Biochemist: The target is the replicative helicase loader/inhibitor from Bacillaceae: MTKKEVAELFKFIRSIYSSFEVDQYKINTWSEMLKDQNPATVMKKAERHVLENKFAPTIADLREARRREDPSVLAQFWSKEDYE

The starting design is an 88-residue minibinder: SNNSFLAEIIKRVILSHLERIKEKIKNEESEEKLIALIEELAEVLIAAEDPEAYRELLRILVEAKKKGYSIEEIKEKLTSLIDAIIKA

Backbone model:
Amino acid sequence: MTKKEVAELFKFIRSIYSSFEVDQYKINTWSEMLKDQNPATVMKKAERHVLENKFAPTIADLREARRREDPSVLAQFWSKEDYE
Amino acid sequence: SNNSFLAEIIKRVILSHLERIKEKIKNEESEEKLIALIEELAEVLIAAEDPEAYRELLRILVEAKKKGYSIEEIKEKLTSLIDAIIKA
Repeated sequence: MTKKEVAELFKFIRSIYSSFEVDQYKINTWSEMLKDQNPATVMKKAERHVLENKFAPTIADLREARRREDPSVLAQFWSKEDYE
Repeated sequence: SNNSFLAEIIKRVILSHLERIKEKIKNEESEEKLIALIEELAEVLIAAEDPEAYRELLRILVEAKKKGYSIEEIKEKLTSLIDAIIKA
């Protein structure tokens, strides 16, 4: 996620958790910690989090675990076409 | 309303990300890295819950394999798909 996208995420979080503090330091930190994350996936996790939790999400709640054992649908599809 | 406001925030993040993917695809010369960008695009379409766009992505990939598209032809088809999603 870019800093601009993290700022949008923080608007989302603050609209539901009014005690969630936002400053430039936090935007910079979260942008660095989320720079390898797919923004659409992060927003989907944030949307789910606010429906299920009374506390604002942490970075850990929004990160996808690195290296999922789920093969990507496209990797399976592409690989199937390549060889036999 | 709150749900309209939240939906607009999510949309802005998704559109911002799609623009970045498009520019990366345009500039990519590595097949391995292009495949990674295609996977990133697929993840966006799944998260956006856009089954028609996802189906079109799969159609492009099947066509690319069957007709032996070059990397540049694949990039053109992918960027056209992204443009169509952004303009929708």

Where do they meet?

Structural biologist: The binder's first helix lays Leu6, Ile9, Ile10 and Val13 across a patch formed by target Phe12, Pro39 and Met43, while binder Arg12 and Arg20 pair with target Glu8 and Glu5. The second helix meets target Asn38 and Ala40 and, with the third and fourth, cradles target Leu74, Phe77 and Trp78. Nothing here is measured: structures and binding effects alike are predictions.

Biochemist: The first trial puts Leu6Pro and Val62Ile into the binder. What happens?

Structural biologist: Leu6 rests on target Phe12, and Val62 on target Phe77. Predicted binding is about the same, so the start remains the incumbent, the best design so far. Both replacements keep those contacts; proline may be tolerated because it sits early in its helix.

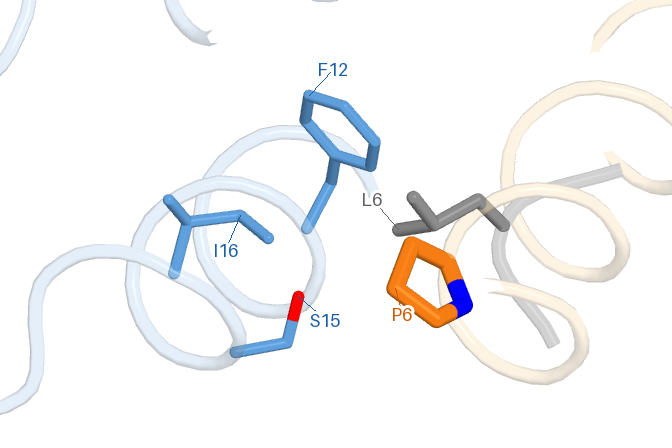
Leu6Pro near target Phe12, Ser15 and Ile16, with the old side chain gray, the new orange and target residues blue. The close-ups each come from a single predicted structure, whose polar contacts are dashed; the text goes by what most predictions agree on, which may be fewer bonds.

Biochemist: What about Lys65Arg?

Structural biologist: Lys65, in the third helix, forms a salt bridge with target Asp82. The modelled interaction hardly changes. Arginine lies against target Phe77 and Glu81 instead, perhaps offsetting the lost bridge.

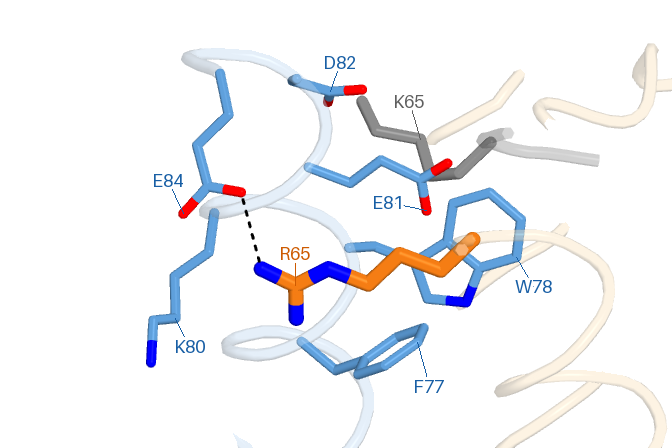
Lys65Arg near target Phe77, Glu81 and Asp82.

Biochemist: And Leu57Ile with Lys65Leu?

Structural biologist: Leu57 has no lasting target contact, while Lys65 has its bridge. This is a poorer predicted binder. Neither replacement holds the target, and binder Ser16 and Glu39 lose hydrogen bonds. Leucine may lack arginine's compensating contacts, though neither substitution is isolated.

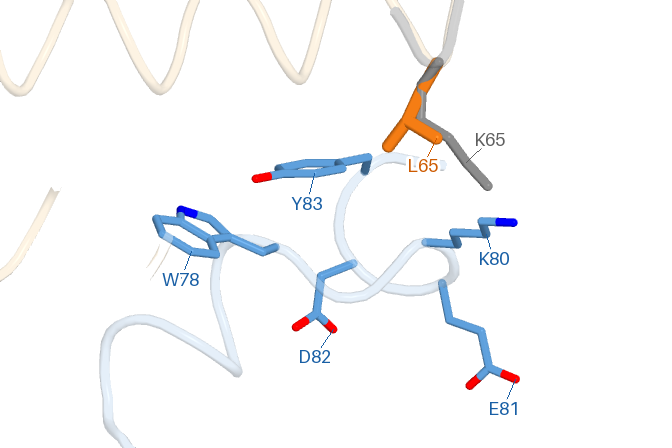
Lys65Leu near target Trp78, Glu81 and Asp82.

Biochemist: What do His17Val and Val44Leu do?

Structural biologist: His17, in the first helix, touches target Asn38 and Pro39; Val44, in the second, touches target Ala40. The modelled interaction gets weaker. Val17 keeps only Pro39, and Leu44 stays on Ala40 while binder Ile14 loses it. Either change in shape could disturb the fit.

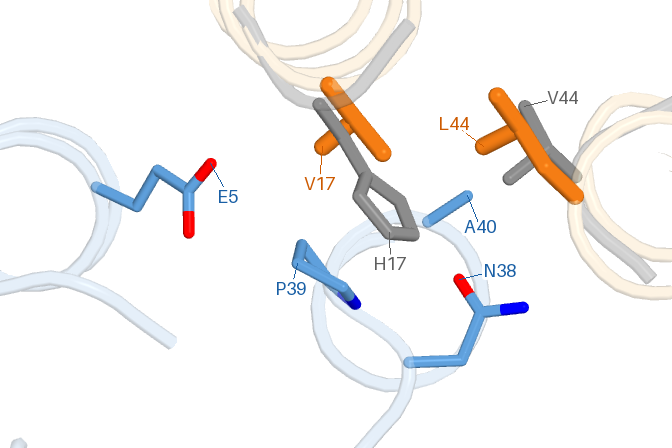
His17Val and Val44Leu near target Asn38, Pro39 and Ala40.

Biochemist: How about Ala42Lys with Val62Ala?

Structural biologist: Ala42 sits against target Leu74, and Val62 against target Phe77. The variant is expected to be a weaker binder. Lys42 only grazes target Phe77, and Ala62 target Tyr83. Adding charge while trimming nonpolar surface probably suits this hydrophobic patch poorly.

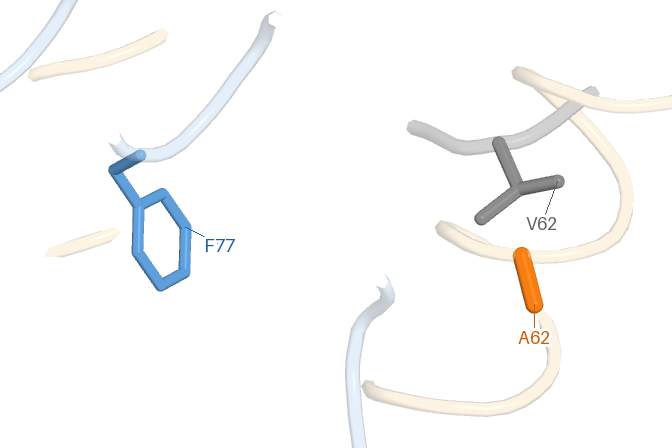
Val62Ala near target Phe77.

Biochemist: And Val13Tyr with Arg20Asn?

Structural biologist: Val13 nestles among target Glu5, Glu8, Pro39 and Met43; Arg20 touches target Thr2 and pairs with Glu5. This is a far poorer predicted binder, with no reliable placement on the target. Crowding by tyrosine or loss of the positive charge could be responsible.

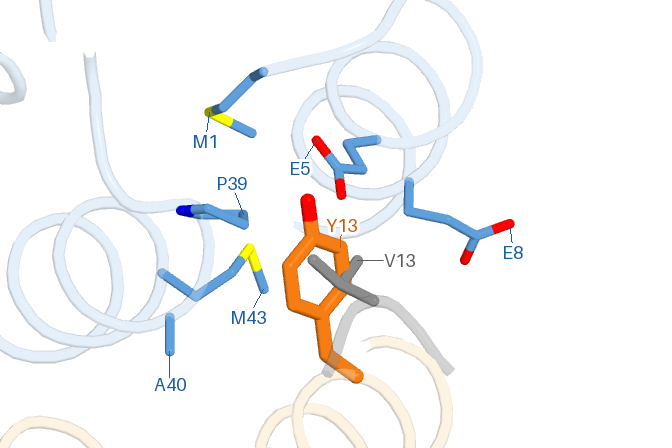
Val13Tyr near target Glu5, Glu8, Pro39 and Met43.

Biochemist: What does Glu43Asp do?

Structural biologist: Glu43, in the second helix, hydrogen-bonds to target Asn38. Expected binding is essentially unchanged. The shorter aspartate forms a salt bridge with target Arg68, apparently trading one polar contact for another.

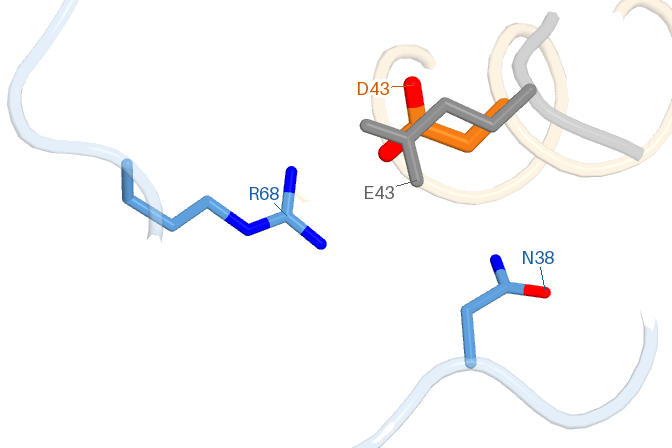
Glu43Asp near target Asn38 and Arg68.

Biochemist: And Glu43Asn with Leu58Trp?

Structural biologist: Glu43 has that hydrogen bond, while Leu58, in the third helix, just brushes target Leu74 and Phe77. The modelled interaction stays about level. Tryptophan presses against both, but Asn43 scarcely reaches target Asn38 and binder Ala42 loses Leu74, so gains and losses may cancel.

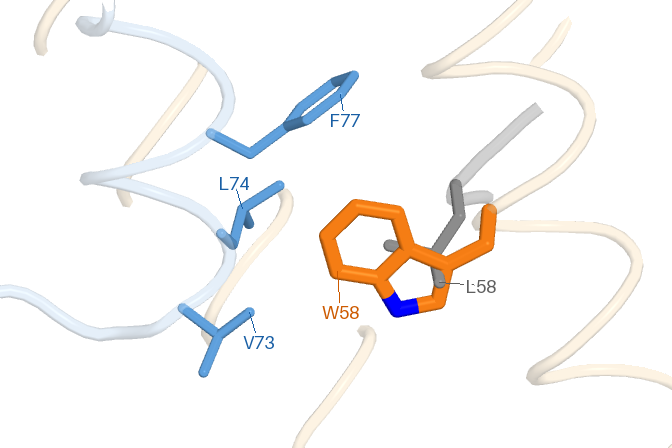
Leu58Trp near target Val73, Leu74 and Phe77.

Biochemist: What about Glu43Gln with Val44Trp?

Structural biologist: The original pair contacts target Asn38 and Ala40. The result is a poorer predicted binder. Both replacements make only glancing contact. Since position 43 tolerates other polar residues, tryptophan's bulk is a plausible cause, but an unproven one.

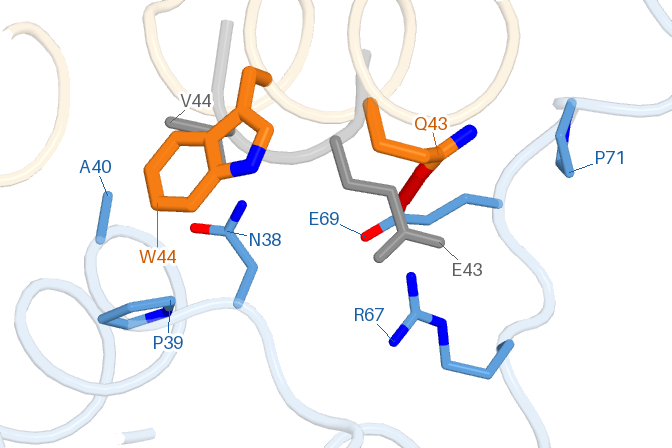
Val44Trp and Glu43Gln near target Asn38, Ala40 and Arg67.

Biochemist: And Val44Glu?

Structural biologist: Valine offers target Ala40 a purely nonpolar contact. With glutamate, the modelled interaction gets stronger, and this design becomes the incumbent. Glu44 keeps Ala40 and hydrogen-bonds to target Asn38, which binder His17 no longer touches. The gain likely comes from giving that asparagine a hydrogen-bond acceptor without sacrificing packing.

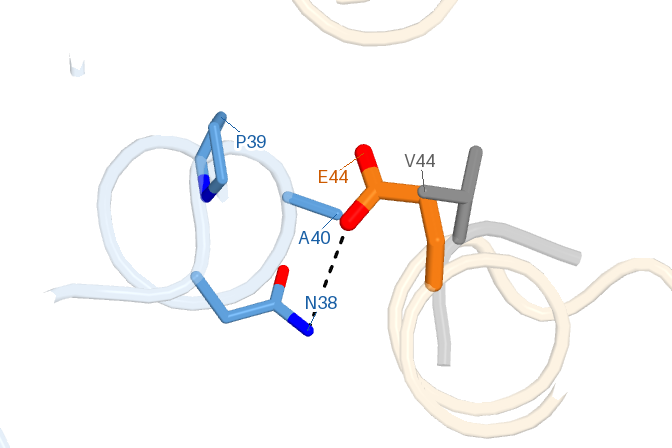
Val44Glu near target Asn38, Pro39 and Ala40.

Biochemist: With Glu44 carried forward, what does His17Asn do?

Structural biologist: In the incumbent, His17 lies on target Pro39 and makes a backbone hydrogen bond with target Glu5. The variant is expected to be a much weaker binder. Asn17 hardly reaches Pro39, and the binder shifts: its Ile9 and Ile10 leave target Phe12 and meet target Met43 and Lys44. The histidine ring seems to hold the first helix in register.

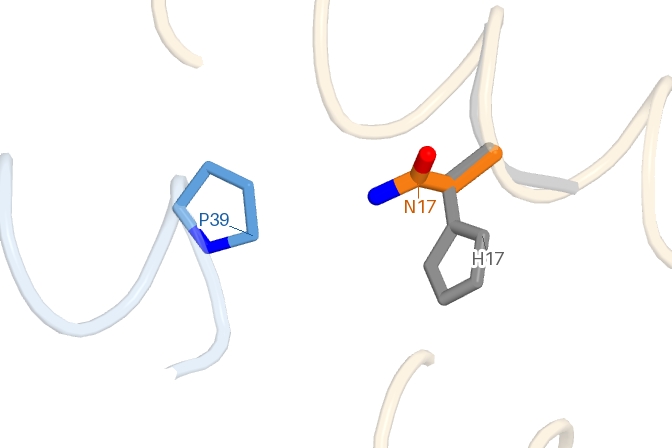
His17Asn near target Pro39, with the old binder overlaid on the new pose.

Biochemist: And His17Asn together with Glu43Val?

Structural biologist: His17 has those same contacts, and Glu43 now only skims target Asn38. The modelled interaction gets much weaker. Val43 settles against Asn38, but binder Ile9 again leaves target Phe12. The resemblance to the previous trial points to His17Asn.

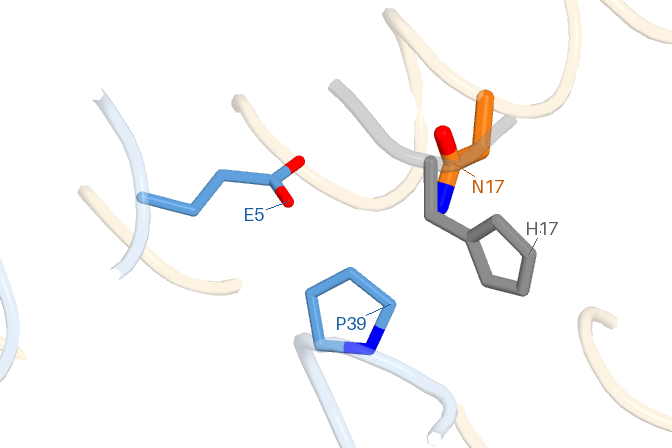
His17Asn near target Glu5 and Pro39.

Biochemist: What about Tyr54Phe?

Structural biologist: Tyr54, in the third helix, lightly touches target Val73. Predicted binding is much the same, and the incumbent stays. Phenylalanine makes no persistent contact, suggesting that the hydroxyl contributes little.

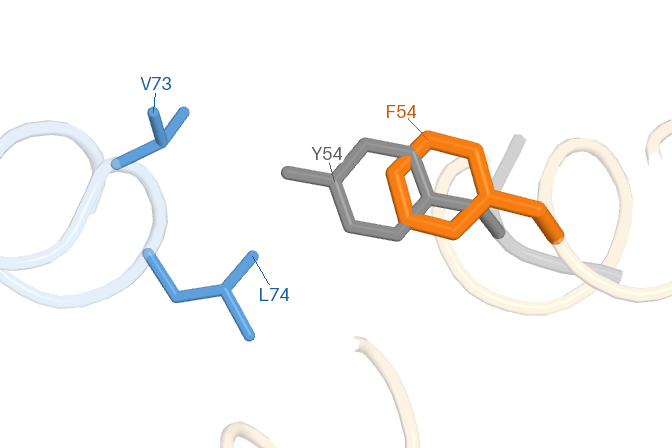
Tyr54Phe near target Val73 and Leu74.

Biochemist: How do Arg20Lys and Lys65Leu fare?

Structural biologist: The old residues form salt bridges with target Glu5 and Asp82, respectively. This is a much poorer predicted binder, and its position is too uncertain to read contacts. Lysine keeps the charge but may lack arginine's reach, while leucine cannot form a bridge; their shares are unknown.

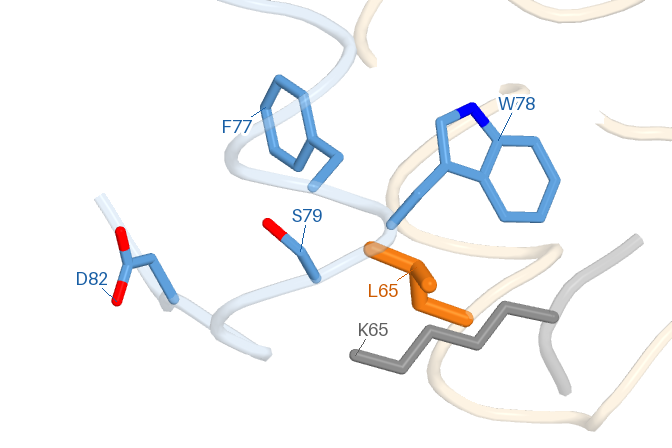
Lys65Leu near target Phe77, Trp78 and Asp82.

Biochemist: And His17Arg with Ala48Arg?

Structural biologist: His17 engages target Glu5 and Pro39; Ala48, ending the second helix, grazes target Ala40 and Lys44. A far weaker binder is expected, and no dependable arrangement emerges. Losing the histidine may matter again, as may placing a positive charge near target Lys44.

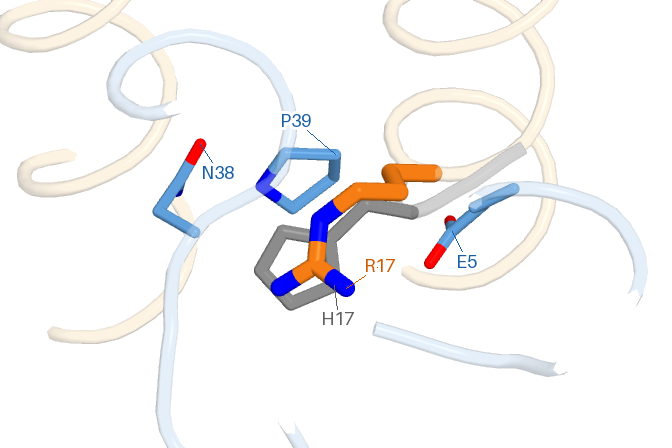
His17Arg near target Glu5, Asn38 and Pro39.

Biochemist: What does Ala47Glu do?

Structural biologist: Ala47, in the second helix, fits against target Ala40 and Thr41. The modelled interaction gets weaker. Yet the glutamate gains a hydrogen bond to Thr41 and a salt bridge with target Lys44, while alanine's packing goes and binder Ile10 loses target Glu47. The contacts do not clearly explain this result.

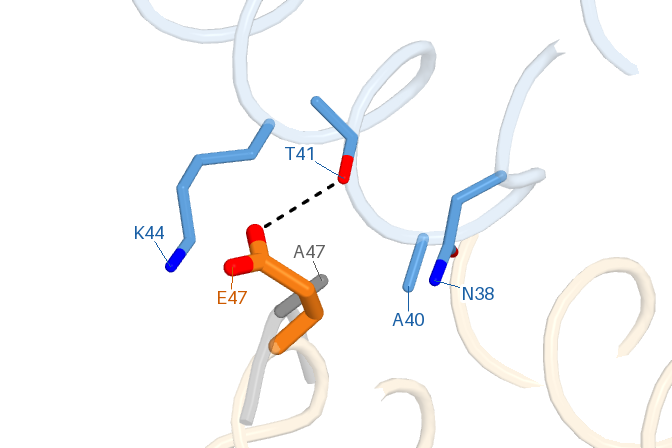
Ala47Glu near target Ala40, Thr41 and Lys44.

Biochemist: And Glu49Pro?

Structural biologist: Glu49, in the loop after the second helix, forms a salt bridge with target Lys44. The substitution gives a poorer predicted binder. Proline has no stable target contact, so the missing charge pair is a likely cause.

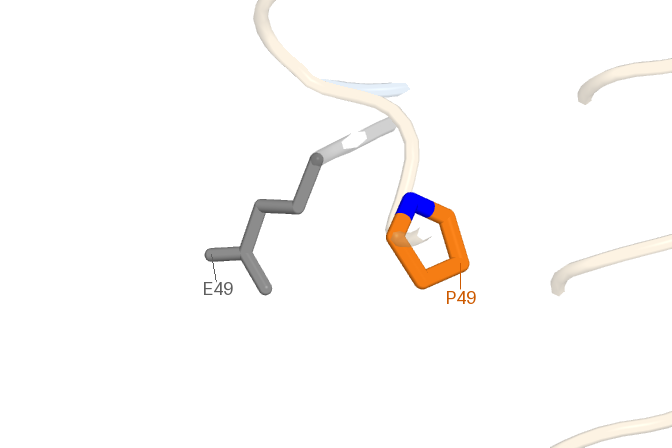
Glu49Pro, with the old binder overlaid on the new pose and no target residue close enough to draw.

Biochemist: What about Glu49Met?

Structural biologist: It replaces the same partner of target Lys44, and is also expected to be a weaker binder. Methionine finds no steady partner, although binder Tyr54 now rests on target Val73. Two such different replacements faring alike implicate the lost charge more than proline's rigidity.

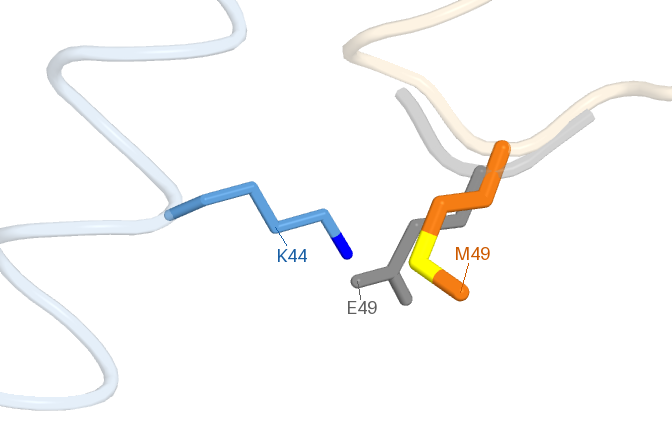
Glu49Met near target Lys44.

Biochemist: And Ile38Ala with Glu44Thr?

Structural biologist: Ile38, in the second helix, lies against target Leu74 and Trp78; Glu44 engages target Asn38 and Ala40. This is a better predicted binder and becomes the incumbent. Thr44 keeps both the hydrogen bond and the packing, so charge seems unnecessary there. Ala38 only brushes Leu74, but binder Glu31 now touches and hydrogen-bonds to Trp78, and binder Glu40 regains a backbone hydrogen bond with target Asn38. Binder Val13 and Ser16 lose target Glu5. Smaller side chains may let the second helix settle, though neither substitution can be credited alone.

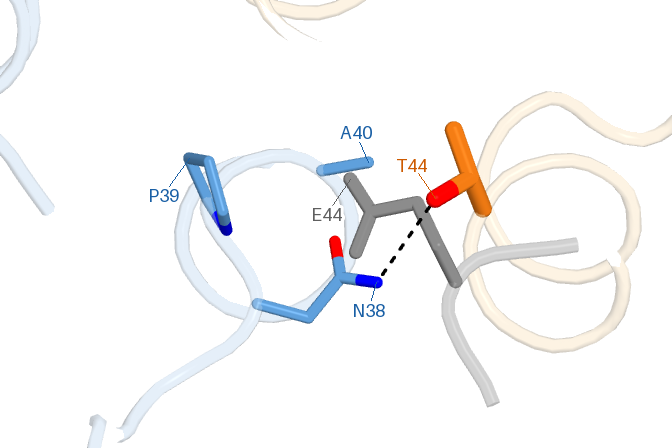
Glu44Thr near target Asn38, Pro39 and Ala40.

Biochemist: Which design is best overall?

Structural biologist: That one, which differs from the start by Ile38Ala and Val44Thr. It is a far better predicted binder than the start, with a confidently modelled interface: SNNSFLAEIIKRVILSHLERIKEKIKNEESEEKLIALAEELAETLIAAEDPEAYRELLRILVEAKKKGYSIEEIKEKLTSLIDAIIKA

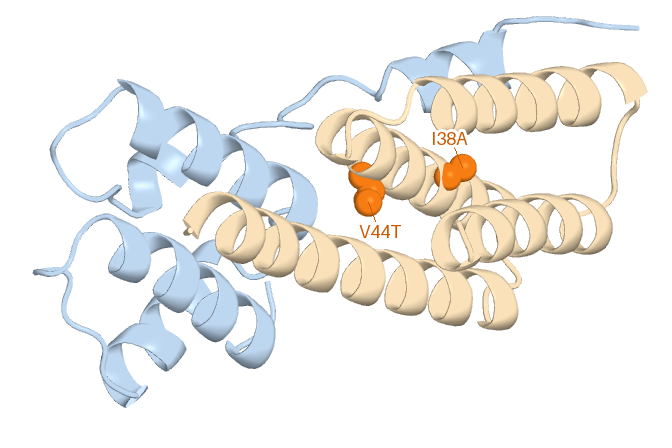
The final complex, with the target pale blue, the binder pale orange, and binder Ala38 and Thr44 as orange spheres.

Biochemist: So what does this target want from a binder?

Structural biologist: The predictions favor a nonpolar first-helix face, with Leu6, Ile9, Ile10 and a compact Val13 covering target Phe12, Pro39 and Met43, and with His17 against Pro39. Binder Ile35, Leu61, Val62, Lys65 and Ile74 supply a second packing surface around target Leu74, Phe77 and Trp78.

At binder position 44, they favor a side chain that hydrogen-bonds to target Asn38 while touching Ala40, as threonine and glutamate do, with alanine kept nearby at binder position 47. Complementary charges complete the site: binder Arg12, Arg20 and Glu49 face target Glu8, Glu5 and Lys44. Binder positions 43 and 54 tolerate conservative changes.

They disfavor replacing binder His17, neutralizing Glu49 or putting glutamate at 47. Less certainly, since the evidence comes from paired substitutions, they also disfavor bulky hydrophobic residues at binder positions 13 and 44, lysine at 42, alanine at 62, leucine at 65 and the loss of Arg20.